Interviewer: What surface does the nanobody cover on this target, a type II toxin-antitoxin system RelE/ParE family toxin from a Planctomycetota bacterium? Here are the starting sequences.

Target: MTTAYRLTPKAREGFHRIAFYVEERFGREVAERVVTDLENGFELLARNPDIGHRREDLTPDERVLFWSVGPTLIAYRSNPEWLEVLFVERGDIDWERLLTERLD

Nanobody: QVQLVESGGGSVQAGGSLRLSCAASGYTGSILSVAWFRQAPGKGDERVAVIDVEGGSTNYADSVKGRFTISQDNAKNTVYLQMNSLKPEDTALYYCASLSLRRGGGFTFNWGQGTQVTVSS

Backbone model:
């Protein structure tokens, strides 16, 4: 059915922020690996949208599921035609504030 | 495959200006963001400026804020870094990096070979 995913504008901003941060901190080779791992994560979620879990501590919205790739947390929800990646951010940020501001 | 080629580097006296170009070619999808990095001798990479190509938002390192401006010309598939009020500590190899989405899906992370900027006092 859906094997495709799409990143929201906020997810794209988070993704490139992480990639460029990793290049700055750890170099190009590590940044390439992180980008590849995140892409594999998006593809995995697109094929298996139910493997994520709810984070009631972060949001009451039951449609939003979460999946970790290393230190990065992916927030997403599925639609009948594609997987929507809502946010891609480090797991240690203030996710509760982020989700409140962006899911209202 | 996205290819990035930098140009515009050179030698300049402190207080001077240079404009770097990052020309992108070969994409089969869309460029999402471009960053300028610099690598000074004996140091790691520093992310200098970032532009979100679709939204136009920009971000700068504190060390260059107010002196450097990142911009884009989509008709030429080129991103620029205008560097004003240059200081000797800005001496570095400058390169651009991009995150792009291919038409068939999937992401590519690419960078160019760089262009040298040397600022003398």

Designer: It covers two helices and the edge of a strand. The target offers hydrophobic side chains there, including F15, F20 and V35, among polar and charged ones such as R12, H16, E23, E24, E32 and E39. Residues are numbered sequentially along each chain, not by an antibody scheme. Every structure here is a computed model, and every binding outcome is a prediction drawn from such models.

Interviewer: Each round mutates the best nanobody so far, the incumbent. How does L99V in CDR3 fare?

Designer: It ranks about the same, so the starting design stays. The leucine lies against the target's F15, H16 and V35. The shorter valine keeps F15 and H16 but exchanges V35 for F20, apparently an even trade of hydrophobic partners.

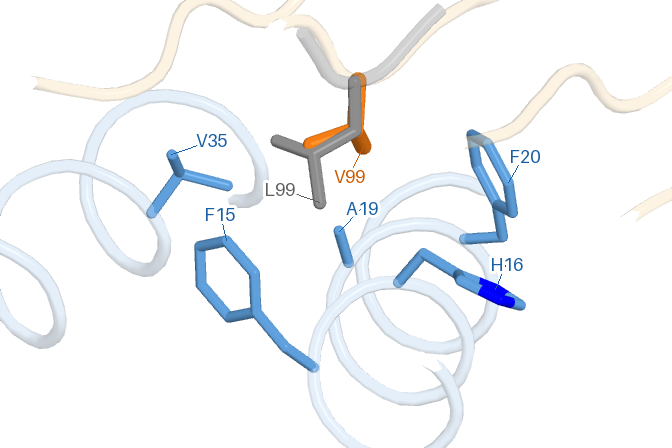
L99V beside target F15, H16, A19, F20 and V35, with the old side chain gray, the new one orange and the target's residues blue. Dashes in these pictures mark polar contacts in a single prediction; the text follows the consensus of the predictions, so the two can differ.

Interviewer: What about A35P in CDR1 together with F107Y in CDR3?

Designer: That pair ranks worse. The nanobody's A35 rests on target F20, while its F107 nestles among target Y5, L7, F15, E39 and F42. The variant has no reliable pose from which to read new contacts. Proline could disturb the backbone, or the tyrosine hydroxyl could suit that largely hydrophobic site poorly, but this round cannot separate them.

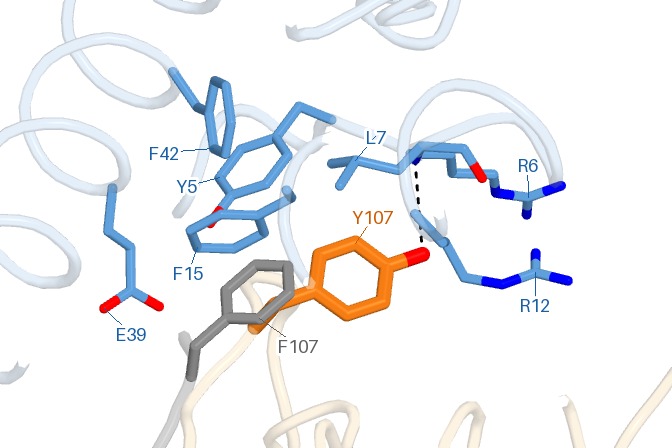
F107Y with target Y5, R6, L7, R12, F15, E39 and F42.

Interviewer: And G106D, also in CDR3?

Designer: It ranks worse too. The glycine only grazes target E39, and the variant's placement is uncertain. Aspartate would put a negative charge near that glutamate and restrict a flexible part of the loop, and either could be costly.

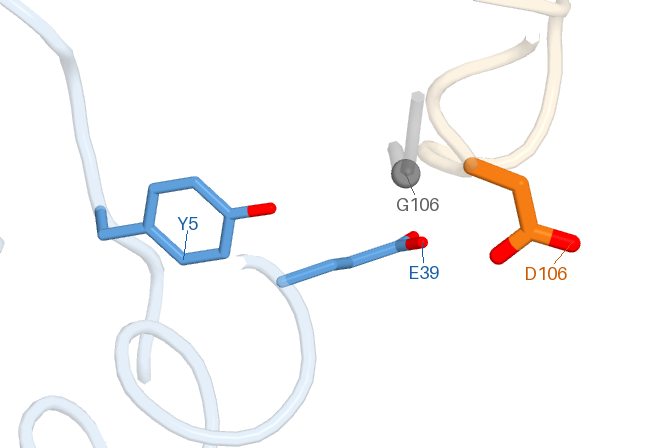
G106D near target Y5 and E39.

Interviewer: What does S33E do in CDR1?

Designer: The design ranks worse with it. The small serine fits against target H16 and F20. No dependable pose emerges for glutamate, but I suspect a long, charged side chain is hard to accommodate so close to those rings.

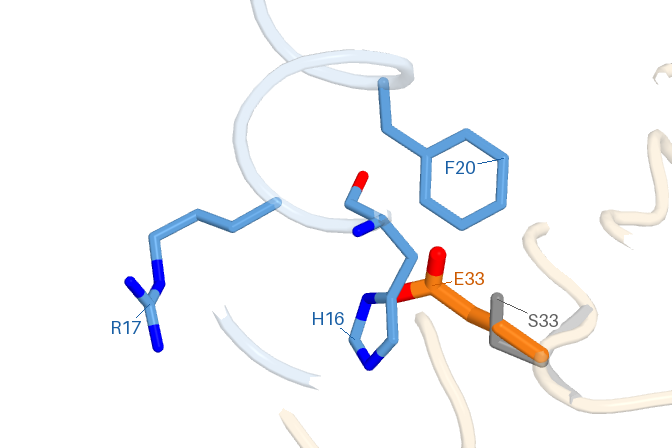
S33E laid onto the incumbent's pose, with target H16, R17 and F20.

Interviewer: Suppose A35Y is combined with F109V in CDR3.

Designer: The result ranks far worse. The nanobody's F109 spans both target helices, touching A19, F20 and E23 on one and A31, E32 and V35 on the other. Valine would probably leave much of that space empty, while tyrosine at 35 could crowd target F20. With no trustworthy pose, either remains possible.

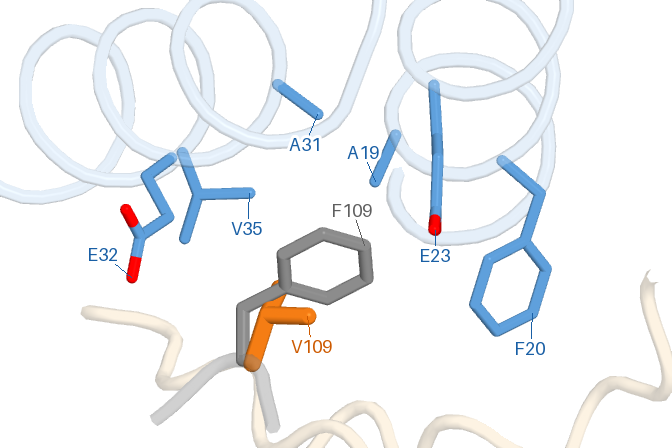
F109V superimposed on the incumbent's pose, with target A19, F20, E23, A31, E32 and V35.

Interviewer: How about S33A with A97S in CDR3?

Designer: This ranks far better and becomes the incumbent. Alanine at 33 keeps the contacts with target H16 and F20 while shedding a hydroxyl. At 97, an alanine that hardly reached target F20 and E23 becomes a serine that hydrogen-bonds to E23. Both changes make chemical sense, though neither can claim the gain alone.

Elsewhere, the nanobody's D52 gains a hydrogen bond to target H16, its R102 forms a salt bridge with target E32, and its D45 no longer sits near the like charge of target E23. Its Y95 loses contact with target R28, and its F107 with target Y5.

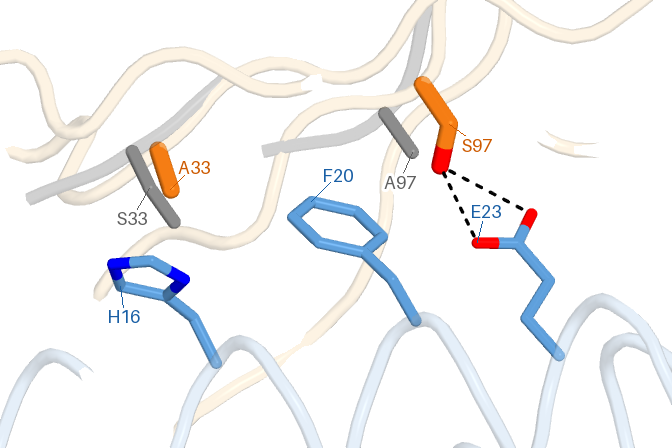
S33A and A97S with target H16, F20 and E23.

Interviewer: From there, what happens with D52S in CDR2 and S97F?

Designer: They rank far worse. In the incumbent, D52 forms a salt bridge with target R12 and a hydrogen bond with H16, despite lying near the negative E13. Serine gives up that charge, and phenylalanine at 97 cannot hydrogen-bond to target E23. The model cannot place the variant with confidence, so these losses are inferred from the chemistry.

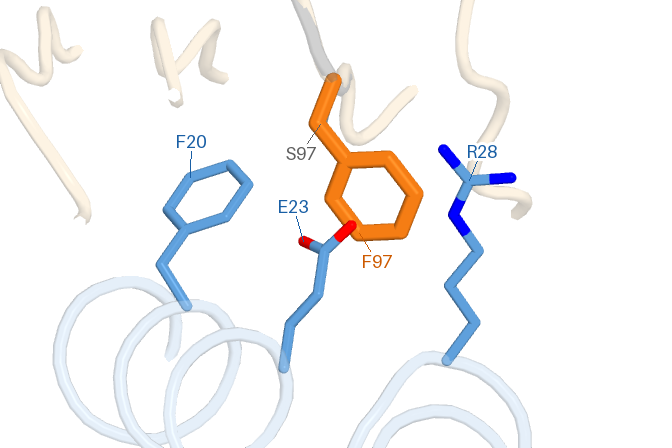
S97F laid onto the incumbent's pose, with target F20, E23 and R28.

Interviewer: Take A33E with F109Y.

Designer: That combination ranks far worse, with no settled pose. The alanine sits against target H16 and F20, and the phenylalanine spans the helices, its backbone bonded to target E32. Glutamate at 33 has already fared poorly alone, which makes it a suspect. The effect of the tyrosine cannot be read from this pair.

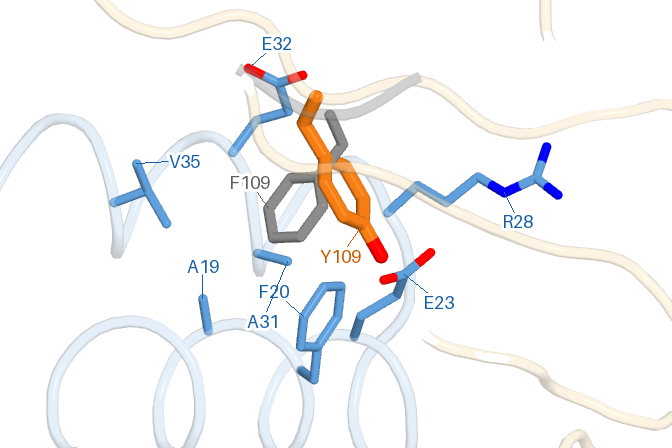
F109Y placed on the incumbent's pose, with target A19, F20, E23, R28, A31, E32 and V35.

Interviewer: What about A35S by itself?

Designer: Far worse is how it ranks. Serine still touches target F20, as alanine does, while the salt bridge from the nanobody's R102 to target E32 disappears. A hydroxyl may be unwelcome against that aromatic ring, but the contacts do not fully explain so large a drop.

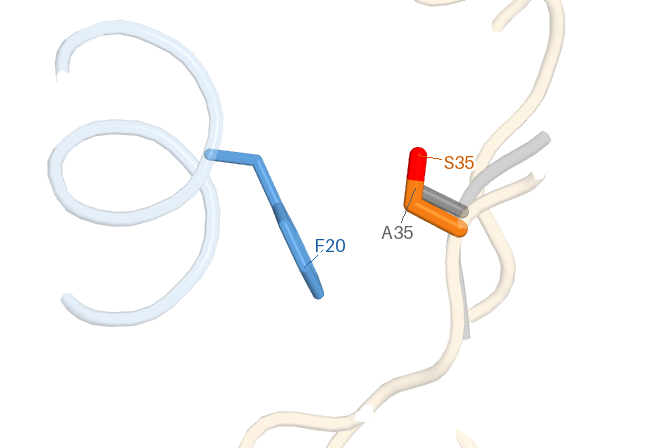
A35S beside target F20.

Interviewer: And L99I paired with F109G?

Designer: The pair ranks far worse and yields no convincing pose. Isoleucine reshapes the side chain that meets target F15 and H16, while glycine removes the entire ring lying between the helices. Losing the ring seems the greater disruption, although the two mutations are not tested apart.

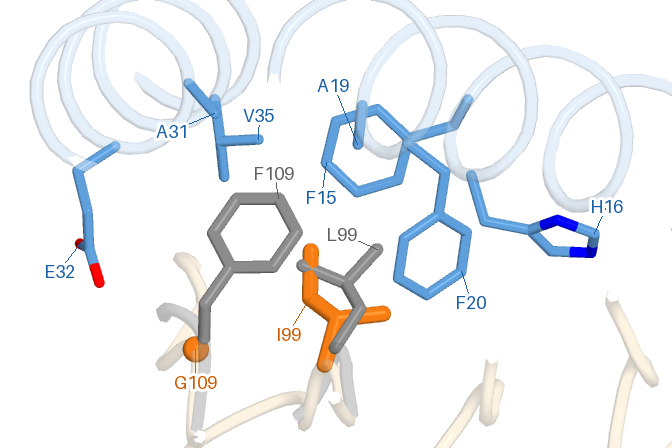
L99I and F109G overlaid on the incumbent's pose, with target F15, H16, A19, F20, A31, E32 and V35.

Interviewer: Where does T108H in CDR3 land?

Designer: It ranks about level with the incumbent, which stays. Threonine hydrogen-bonds to target E32, whereas histidine merely brushes it, and the nanobody's R102 loses its salt bridge to the same glutamate. These polar contacts appear dispensable, which also argues against blaming that salt bridge alone for the A35S result.

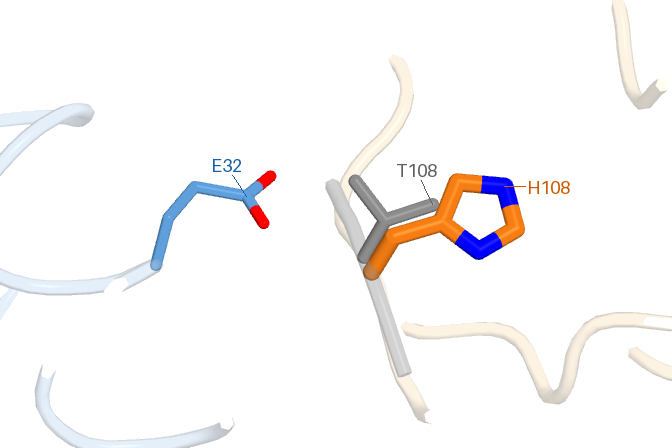
T108H beside target E32.

Interviewer: What does F107Y do on its own?

Designer: It ranks far worse. The incumbent's phenylalanine lies against target F15, V35 and E39, and the tyrosine variant cannot be placed reliably. The only addition is a hydroxyl, so I infer that this site has little room for a polar tip on a rigid ring.

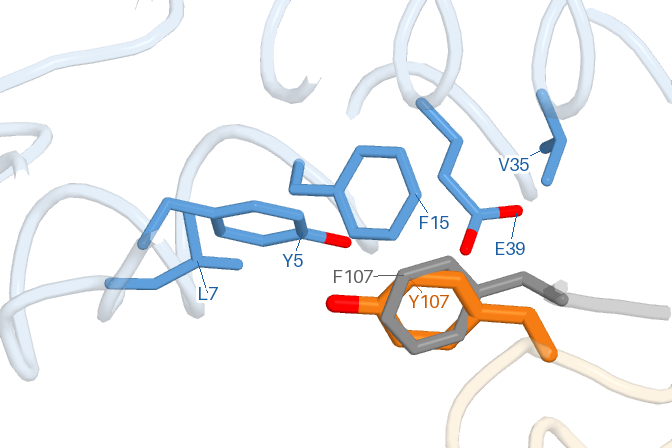
F107Y laid onto the incumbent's pose, with target Y5, L7, F15, V35 and E39.

Interviewer: How do A35R and D52W fare together?

Designer: They rank far worse, again without a credible pose. Arginine brings length and charge to where a methyl group meets target F20. Tryptophan replaces the aspartate that engages target R12 and H16. Crowding or lost polar bonds could each account for it.

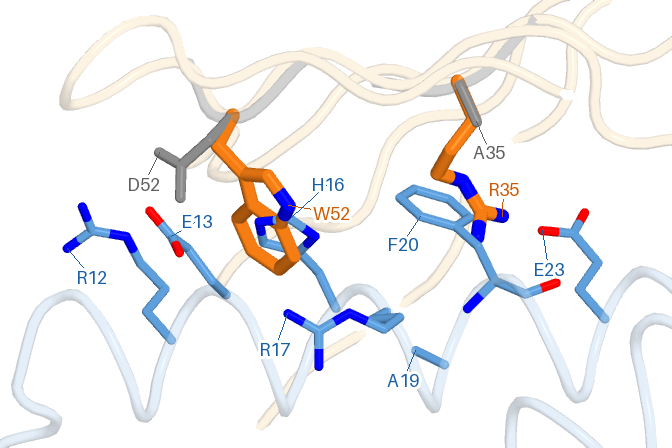
D52W and A35R superimposed on the incumbent's pose, with target R12, E13, H16, R17, A19, F20 and E23.

Interviewer: What about L99V again, now alongside A33 and S97?

Designer: This time it ranks better and is carried forward. Leucine here touches target F15 and H16 but not V35, so valine adds F20 without surrendering a partner. The nanobody's F107 also gains target L7 and F42, and its F109 reaches target R28. Some contacts go: nanobody E54 stops lying against target R12, though their salt bridge remains, S57 loses a hydrogen bond to target E13, and R102 parts from target E32. The closer hydrophobic fit seems to outweigh those losses, and a mutation's value evidently depends on the design around it.

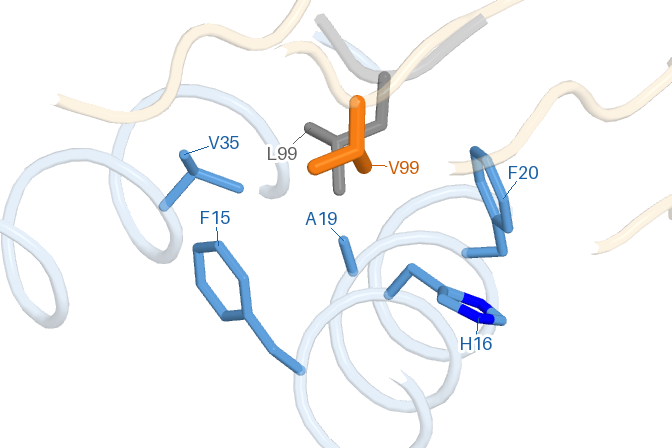
L99V with target F15, H16, A19, F20 and V35.

Interviewer: And E54I in CDR2 with G106I?

Designer: That design ranks far worse, and its pose is unresolved. Isoleucine at 54 cannot keep the salt bridge to target R12. At 106 it adds bulk where glycine just skims target Y5 and E39. Since aspartate also fares poorly there, the loop may need glycine's small size or flexibility, though the lost charge at 54 could matter as much.

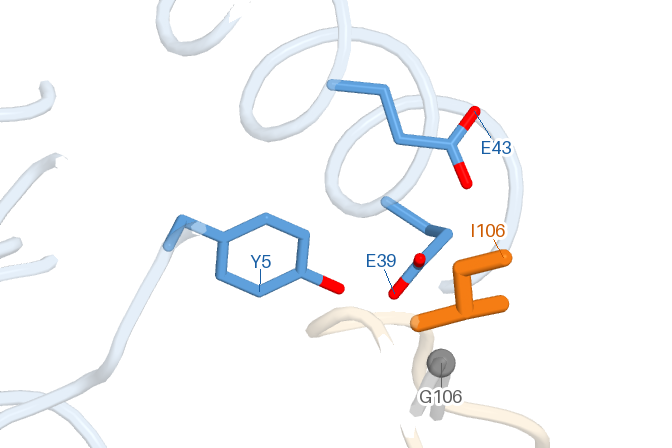
G106I placed on the incumbent's pose, with target Y5, E39 and E43.

Interviewer: What comes of D52N with S97W?

Designer: These rank far worse, with no pose to rely on. Asparagine removes a negative charge near target E13, which might help, but it also alters the hydrogen-bond partner of target H16. Tryptophan puts a bulky ring where the small serine bonds to target E23. Position 52 never changes alone, so its share is unclear.

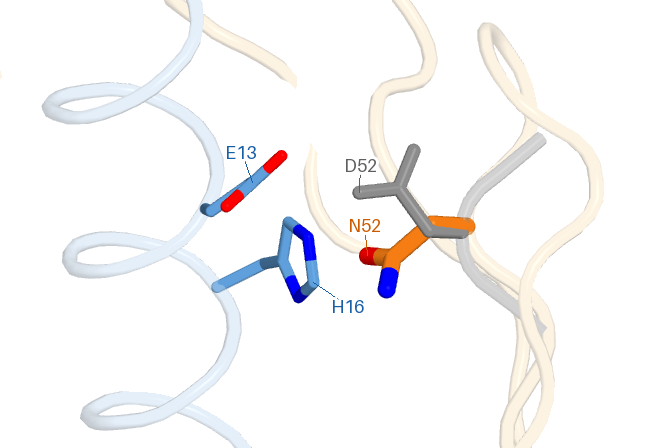
D52N overlaid on the incumbent's pose, with target E13 and H16.

Interviewer: How about F107M with F109Y?

Designer: Together they rank better and become the incumbent. Methionine keeps target L7 and F15 and the backbone hydrogen bond to E39, loses F42, and now lies against R12 and E39. Its flexible, nonpolar chain may adapt where tyrosine seemingly cannot. Tyrosine at 109 still spans the helices, giving up target F20 and R28 but adding a hydrogen bond to E23. The nanobody's L101 also meets target R12, and its G104 backbone bonds to target T3.

The credit belongs to the pair. Still, tyrosine is evidently acceptable at 109 here, which strengthens the suspicion that glutamate drives the earlier A33E and F109Y result.

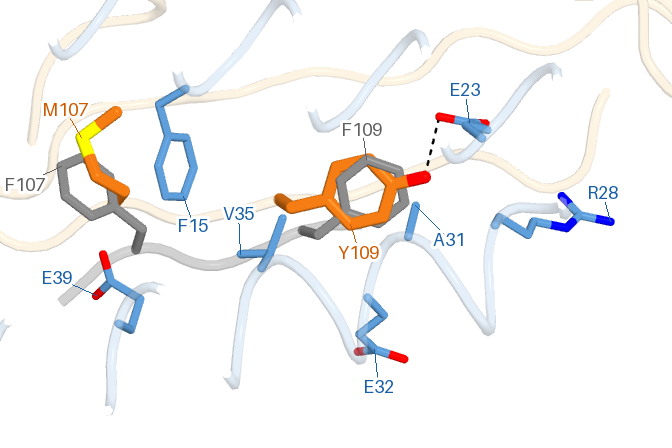
F109Y and F107M with target F15, E23, R28, A31, E32, V35 and E39.

Interviewer: Which design is best overall?

Designer: That one, carrying S33A, A97S, L99V, F107M and F109Y. It ranks far better than the start, and its interface is predicted with confidence.

Final nanobody: QVQLVESGGGSVQAGGSLRLSCAASGYTGSILAVAWFRQAPGKGDERVAVIDVEGGSTNYADSVKGRFTISQDNAKNTVYLQMNSLKPEDTALYYCSSVSLRRGGGMTYNWGQGTQVTVSS

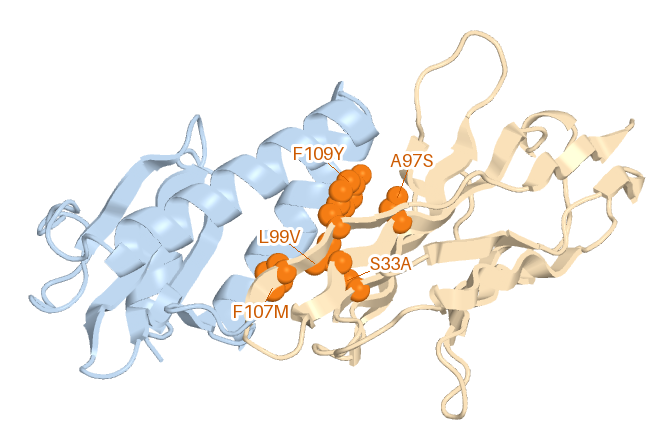
The whole final complex, with the target pale blue, the nanobody pale orange and the side chains that differ from the start as orange spheres.

Interviewer: So what does this target want from a binder?

Designer: The predictions favor close, mostly nonpolar cover over target F15, H16 and F20, supplied by the nanobody's alanines at 33 and 35 and valine at 99, with F37 and V50 also meeting F20. They favor an aromatic ring at 109 between the helices, and a hydrophobic side chain without a hydroxyl at 107, toward target L7 and F15. Target E23 takes hydrogen bonds from serine at 97 and tyrosine at 109. Around these, the best design keeps D52 with target H16, E54 with target R12 and R47 with target E24, though none of those is tested alone.

The clearest things to avoid are glutamate at 33, serine at 35, aspartate at 106 and tyrosine at 107. On the weaker evidence of paired mutations, the predictions also disfavor bulk at 35, 97 or 106, replacing D52 or E54, and shrinking the side chain at 109.